Q: What surface of the target does this binder cover?

A: The target is the FAD assembly factor SdhE from Gammaproteobacteria. The binder, a nanobody, covers a mostly helical patch and its adjoining loops, where leucines and methionines lie among charged side chains. All structures here are computed, and whether a mutation helps or harms binding is a prediction that no measurement has checked.

Q: The target sequence is: MYSEAELNKFRWRSRRGMLELDLLLLPFFEEEFTNLPEKMQHTFVRLLEQDDPDLMMWFSRKAEAEDPELAGLVQMILDRVQP

The starting nanobody is: DVQLVESGGGLVQAGGSLRVSCAASGRTFSIRFIGWFRQAPGKEREFVAAISLLLDIPYYADSVKGRFTISRDSAKNTVYLQMNSLKPEDTAVYYCAAMKDYYRGGLAPPDEWDYWGQGTQVTVSS

Backbone model:
């Protein structure tokens, strides 16, 4: 379980300063994060630690993350905003 | 600079379909989003849909989800709004808008958008 201070940190980190990423990460955090299994919560925290250029490549599907847990989470986030 | 030209508006019966187009020209390399707003008489301009040009991800206002589809043809620098299951309340002037690569607070406020077309009328009769 994450503390309220840690949750506020994750919320702050979900806002990257690029609107494209903000529209993917922040709504996912606000609406889904606390309902995720603990393992997936840890994976989301690791996703927030990645650099914006890597995130852009993964979310645009120009590259796939080598870590299958990160790749799976990226796909889950994309599925949420796409038909 | 960037110029946006809408086309494809017209009169359609309720339940019908219409596709509007937005052709972008000029210095388009800095554009991050292209989208659609609409304004009915006596109402504020409201967000309809947008597409992220870097990610190709569409976004929709709740009032149009499931009925409207935004898409683009990058070869022609053109964005389309396919409008299905049209209702009389969809009657409005539809404006194309473009947003630059600067940080913005969101898609819905019209003042977040840098460039605007002149609009195309869509009228849905009952």
């Amino acid at each position: 379980m994450y503390s309220e201070a840690e949750l506020n940190k994750f919320r702050w980190r979900s806002r990257r300063g690029m609107l494209e990423l903000d529209l993917l990460l922040l709504p996912f955090f606000e609406e889904e994060f606390t309902n995720l299994p603990e393992k997936m919560q840890h994976t989301f925290v690791r996703l927030l630690e990645q650099d914006d250029p890597d995130l852009m490549m993964w979310f645009s599907r120009k590259a796939e993350a080598e870590d299958p847990e990160l790749a799976g989470l990226v796909q889950m986030i994309l599925d949420r905003v796409q038909p | 600079d960037v110029q946006l030209v809408e086309s494809g508006g017209g009169l359609v019966q309720a339940g019908g379909s219409l596709r509007v187009s937005c052709a972008a020209s000029g210095r388009t390399f800095s554009i991050r989003f292209i989208g659609w707003f609409r304004q009915a008489p006596g109402k504020e301009r409201e967000f309809v849909a947008a597409i992220s040009l870097l990610l190709d991800i569409p976004y929709y206002a709740d009032s149009v989800k499931g009925r409207f589809t935004i898409s683009r043809d990058s070869a022609k620098n053109t964005v389309y709004l396919q409008m299905n299951s049209l209702k009389p309340e969809d009657t409005a002037v539809y404006y194309c808008a473009a947003m630059k690569d600067y940080y913005r607070g969101g898609l819905a406020p019209p003042d977040e958008w840098d460039y605007w077309g002149q609009g195309t009328q869509v009228t849905v009769s009952s």

How do they meet?

A: With each chain numbered sequentially, not by an antibody scheme, the binder's three loops, CDR1, CDR2 and CDR3, gather around target Leu19, Glu20 and Leu23. CDR2 also reaches target Met56 and its neighbours. Each candidate is compared with the parent sequence, the best design up to that point.

Q: What do Y103E and G106L do together in CDR3?

A: The modelled interaction gets weaker. In the parent sequence, binder Tyr103 only grazes target Gly17, and binder Gly106 grazes target Leu19. The candidate has no reliable placement, and the effects of added charge and added bulk cannot be separated.

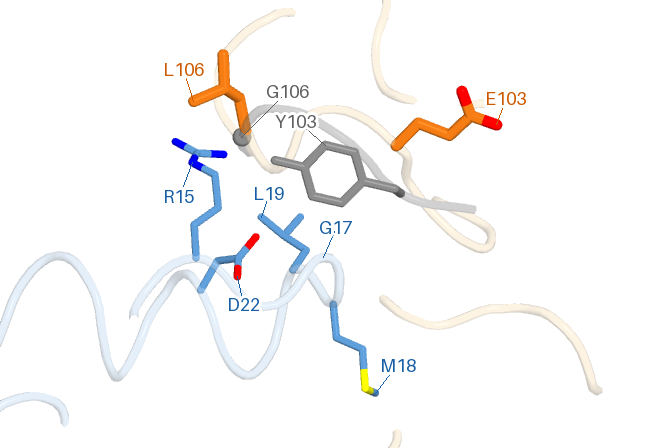
Y103E and G106L near target Arg15, Gly17, Leu19 and Asp22, with old side chains gray, new ones orange and target residues blue. These views use one predicted model apiece and draw its polar contacts as dashes; a bond that most other predictions lack is treated as absent in the text.

Q: What about I57D in CDR2?

A: It makes the modelled interaction much weaker. Binder Ile57 rests against target Leu24 and Val81, while the aspartate's position is uncertain. A charged group probably loses favourable contact with water there and gets little back from two hydrocarbon side chains.

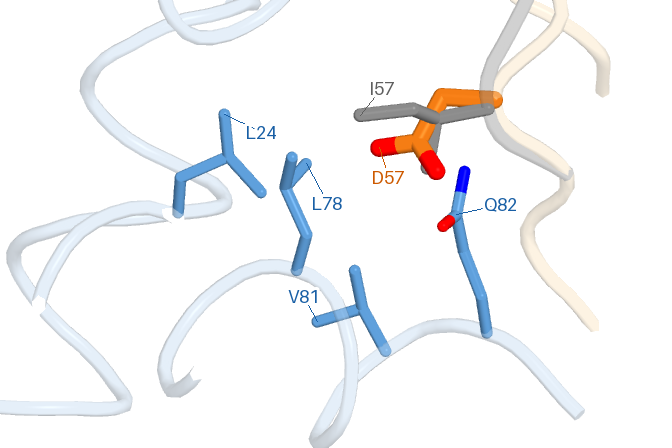
I57D beside target Leu24, Leu78, Val81 and Gln82.

Q: How does Y59M, also in CDR2, fare?

A: The modelled interaction weakens. Binder Tyr59 lies against target Leu23, and with methionine the complex has no dependable arrangement. Methionine is hydrophobic too, so the ring's broad, rigid shape may be what suits this spot.

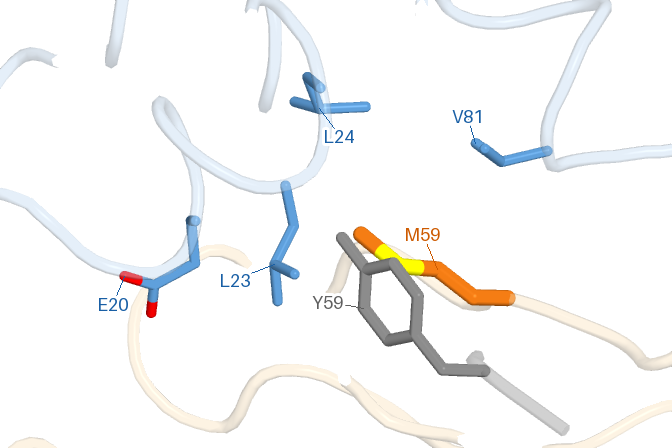
Y59M with target Glu20, Leu23, Leu24 and Val81.

Q: And L55R in the same loop?

A: This gives a weaker modelled interaction. Binder Leu55 nestles among target Glu20, Met56, Phe59 and Ser60. Arginine could in principle pair with the glutamate, but no trustworthy structure shows that. Its long, charged side chain probably fits this partly hydrophobic site poorly.

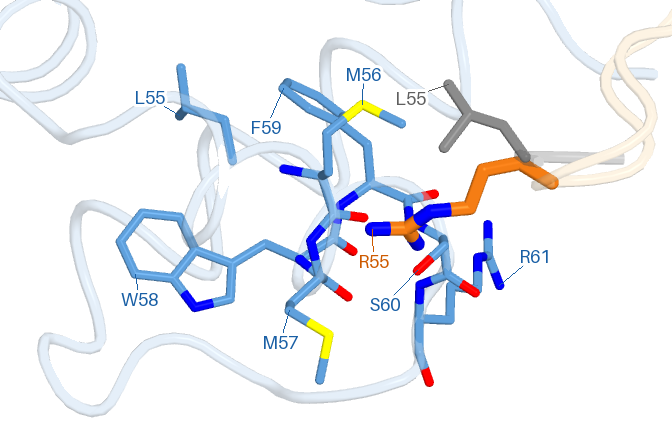
The binder's L55R mutation near target Met56, Phe59 and Ser60.

Q: What happens next door with L54D?

A: The modelled interaction becomes weaker. Binder Leu54 leans on target Met56, and the aspartate candidate cannot be placed with confidence. Losing hydrophobic contact may be costly in this parent sequence, but the contacts do not settle the cause.

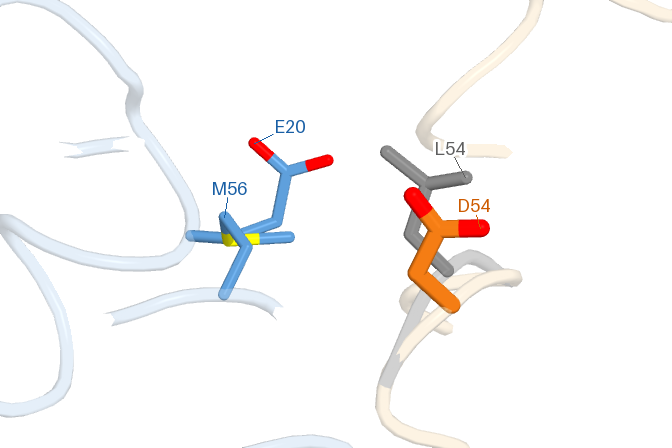
L54D alongside target Glu20 and Met56.

Q: Suppose L54H is combined with Y59M?

A: Then the modelled interaction is far weaker. The pair alters the binder side chains that meet target Met56 and Leu23, leaving the new contacts uncertain. Y59M alone does less harm, which suggests that the histidine adds to the loss, at least in this combination.

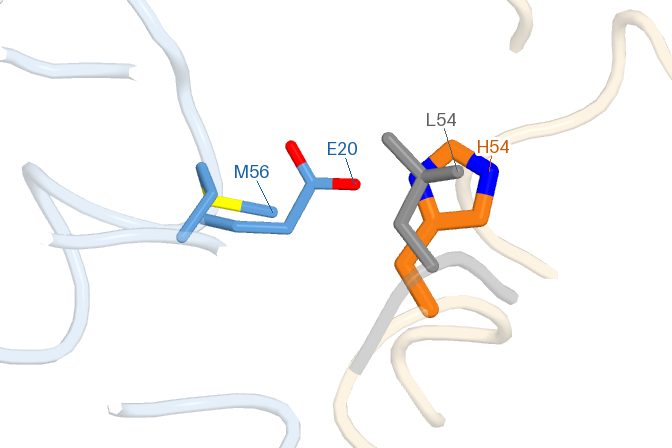
L54H shown with target Glu20 and Met56.

Q: What does M99Q do in CDR3?

A: It weakens the modelled interaction greatly. Binder Met99 presses against target Leu19, and no clear binding arrangement emerges with glutamine. The two side chains are similar in length, so the likely problem is a polar amide replacing a greasy thioether next to leucine.

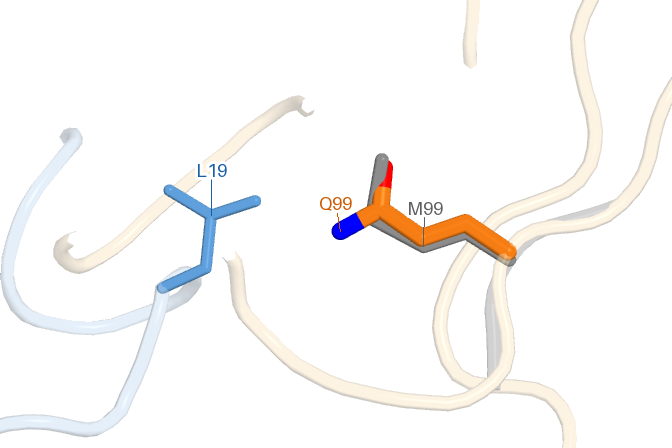
M99Q next to target Leu19.

Q: How about L55P with Y59D in CDR2?

A: The modelled interaction gets much weaker, and the candidate's placement is unreliable. Proline restricts the backbone and cannot match leucine's reach toward target Met56 and Phe59. Aspartate puts a charge where a ring meets target Leu23. Either or both could be responsible.

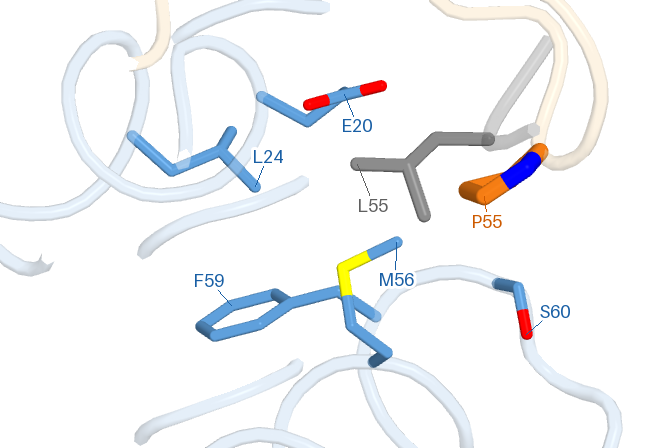
L55P among target Glu20, Leu24, Met56, Phe59 and Ser60.

Q: Turning to CDR1, what comes of F33R?

A: A far weaker modelled interaction. Binder Phe33 spans target Leu19, Glu20 and Leu23 in the middle of the patch. Arginine's contacts are uncertain, but any attraction to the glutamate apparently fails to make up for a hydrophobic ring against two leucines.

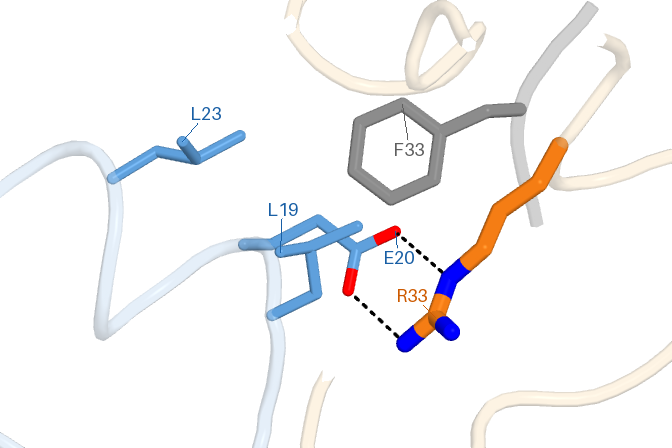
F33R facing target Leu19, Glu20 and Leu23.

Q: What is the result of Y59V in CDR2?

A: The modelled interaction weakens sharply, with no dependable structure for the complex. Valine is short and branches near the backbone, so it probably cannot cover target Leu23 as binder Tyr59 does. Hydrophobic character alone seems insufficient here.

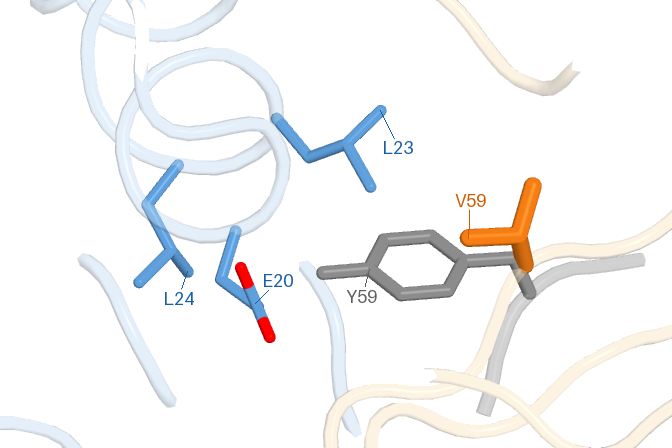
Y59V near target Glu20, Leu23 and Leu24.

Q: And G105A in CDR3?

A: The modelled interaction gets stronger, and G105A is the first mutation carried into the parent sequence. Both glycine and alanine merely brush target Leu19, so the contacts do not explain the gain. Alanine allows fewer backbone conformations and might steady the loop.

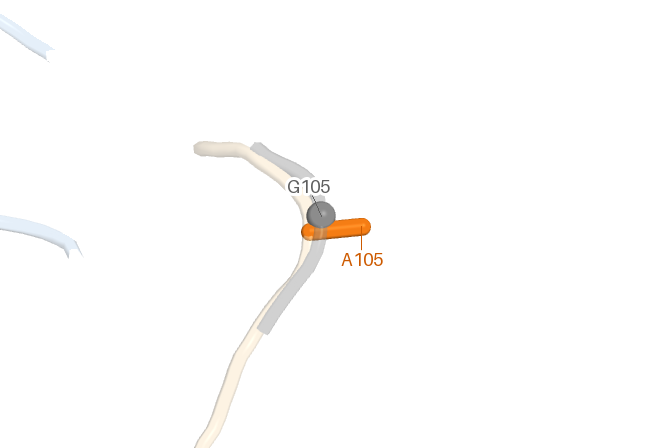
G105A on the binder, with no target residue close enough to be drawn.

Q: With that parent sequence, what does R32S do in CDR1?

A: It leaves the modelled interaction weaker. Binder Arg32 forms a salt bridge with target Glu20, which serine hardly reaches. Binder Asp101 also ends up close to that glutamate, so an attraction between opposite charges seems to give way to repulsion between like ones.

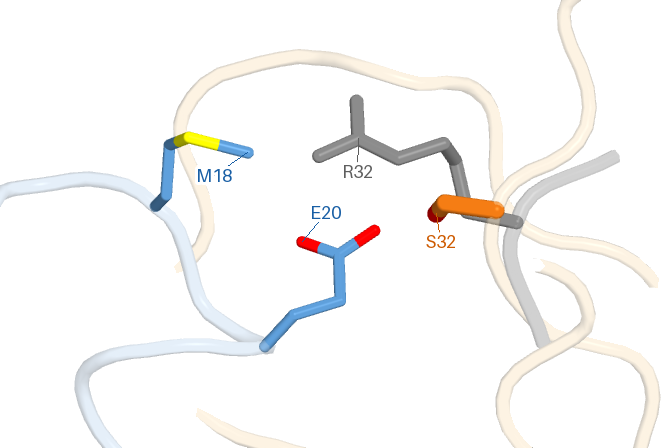
R32S beside target Met18 and Glu20.

Q: How does the neighbouring mutation F33N turn out?

A: The modelled interaction is much weaker. Asparagine's position cannot be trusted, but it is small and polar, a poor substitute for a ring across target Leu19, Glu20 and Leu23. Together with F33R, this suggests that binder position 33 needs a broad hydrophobic face.

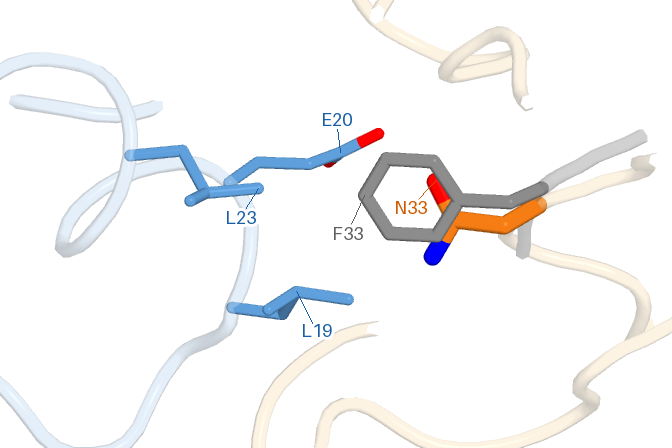
F33N with target Leu19, Glu20 and Leu23.

Q: What about Y103R in CDR3?

A: The modelled interaction is essentially unchanged, so the parent sequence stays. Binder Tyr103 sits against target Gly17 in this parent, whereas arginine only skims it. That contact appears to contribute little, or arginine compensates in a way the contacts do not show.

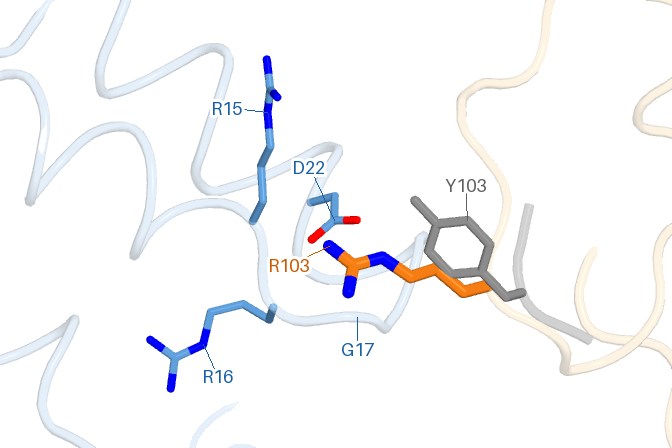
Y103R near target Arg15, Arg16, Gly17 and Asp22.

Q: What follows from I34M in CDR1 together with Y102S in CDR3?

A: The modelled interaction strengthens, and both join G105A in the parent sequence. Binder position 34 has no lasting target contact before or after, and neither does Tyr102. The new Ser102 fits against target Met18, hydrogen bonds to target Glu20 and makes a backbone-to-backbone hydrogen bond with target Leu19. Meanwhile, binder Arg32 loses its salt bridge to Glu20. The smaller residue may let the loop approach closely enough to form those bonds, although neither mutation appears alone and so neither can take the credit.

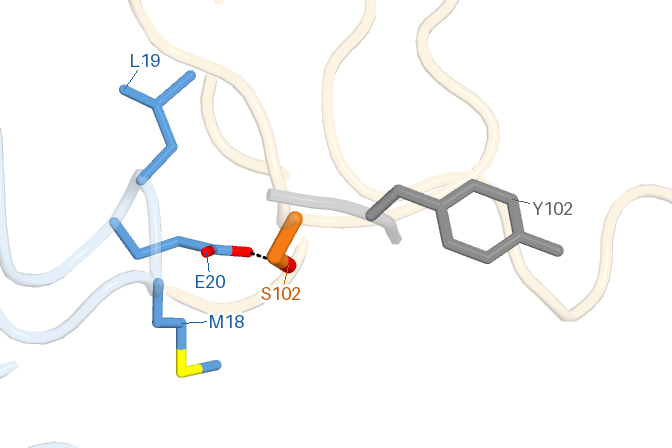
Y102S alongside target Met18, Leu19 and Glu20.

Q: How do Y59M in CDR2 and R104M in CDR3 fare on that background?

A: They make the modelled interaction far weaker. Binder Met59 still meets target Leu23. Where binder Arg104 just grazes target Leu19, Met104 lies against target Arg15 and forms a backbone hydrogen bond with the backbone of target Gly17. Binder Tyr103 settles against Gly17 too, and the Arg32 salt bridge returns, while binder Ser102 loses its packing with target Met18. These contacts do not readily explain so large a loss. Y59M is suspect because it hurts on its own, but R104M's share is unknown.

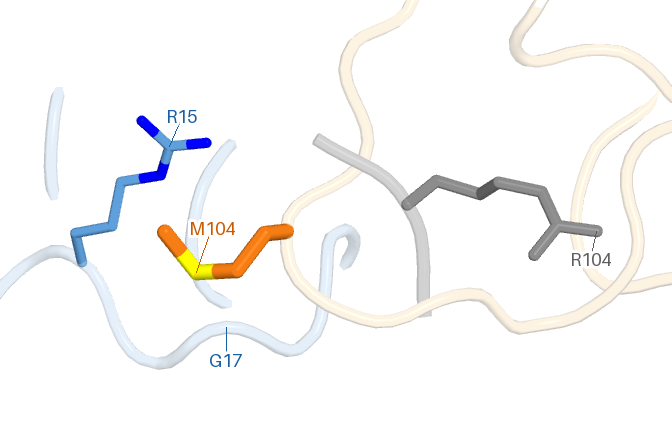
R104M beside target Arg15 and Gly17.

Q: What does L54D in CDR2 do in the current parent sequence?

A: Here the modelled interaction gets stronger, and the mutation is kept. Binder Asp54 retains leucine's contact with target Met56 and adds a salt bridge to target Lys62. Binder Arg32 also regains its bridge to target Glu20. The same mutation weakens the modelled interaction in the starting design, so its effect depends on the background. One possibility is that I34M, Y102S and G105A together seat the binder so that aspartate can reach the lysine.

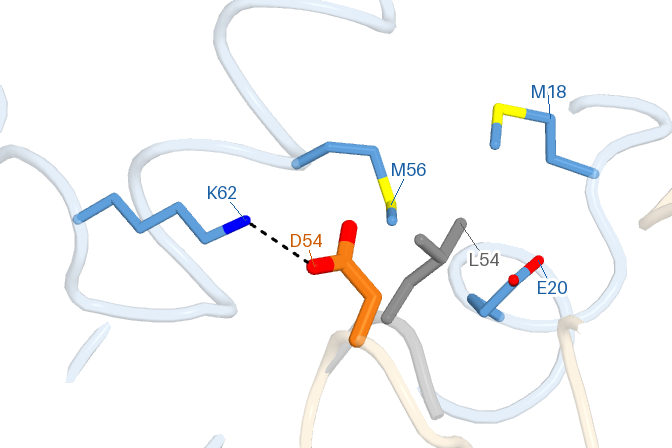
L54D with target Met18, Glu20, Met56 and Lys62.

Q: Which design is best overall?

A: The one carrying I34M, L54D, Y102S and G105A. Its modelled interaction is far stronger than the starting design's, and its interface is predicted with confidence.

Its sequence is: DVQLVESGGGLVQAGGSLRVSCAASGRTFSIRFMGWFRQAPGKEREFVAAISLDLDIPYYADSVKGRFTISRDSAKNTVYLQMNSLKPEDTAVYYCAAMKDSYRAGLAPPDEWDYWGQGTQVTVSS

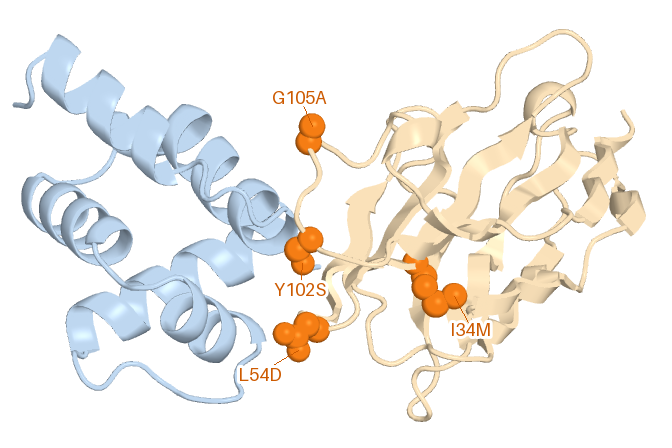
The whole final complex, with the target pale blue, the binder pale orange and the side chains of I34M, L54D, Y102S and G105A as orange spheres.

Q: What does this target want from a binder?

A: The predictions favour hydrophobic cover for target Leu19 and Leu23, supplied by aromatic rings at binder positions 33 and 59, Met99 and the unvaried Leu107. They also favour aliphatic side chains in CDR2, with binder Leu55 against target Met56 and Phe59, and binder Ile57 against target Leu24 and Val81.

Around that core, they favour polar groups with specific partners. Binder Arg32 pairs with target Glu20, and a small Ser102, introduced along with Met34, hydrogen bonds to target Leu19 and Glu20. Alanine is preferred to glycine at binder position 105. Binder Asp54 pairs with target Lys62, but helps only in the background holding the other kept mutations.

The changes to avoid are charged or polar replacements in the hydrophobic core, loss of the ring at binder position 59, and shortening binder Arg32 to serine. Extra contacts alone do not guarantee stronger predicted binding, and a mutation that loses in one parent sequence can be worth revisiting in another.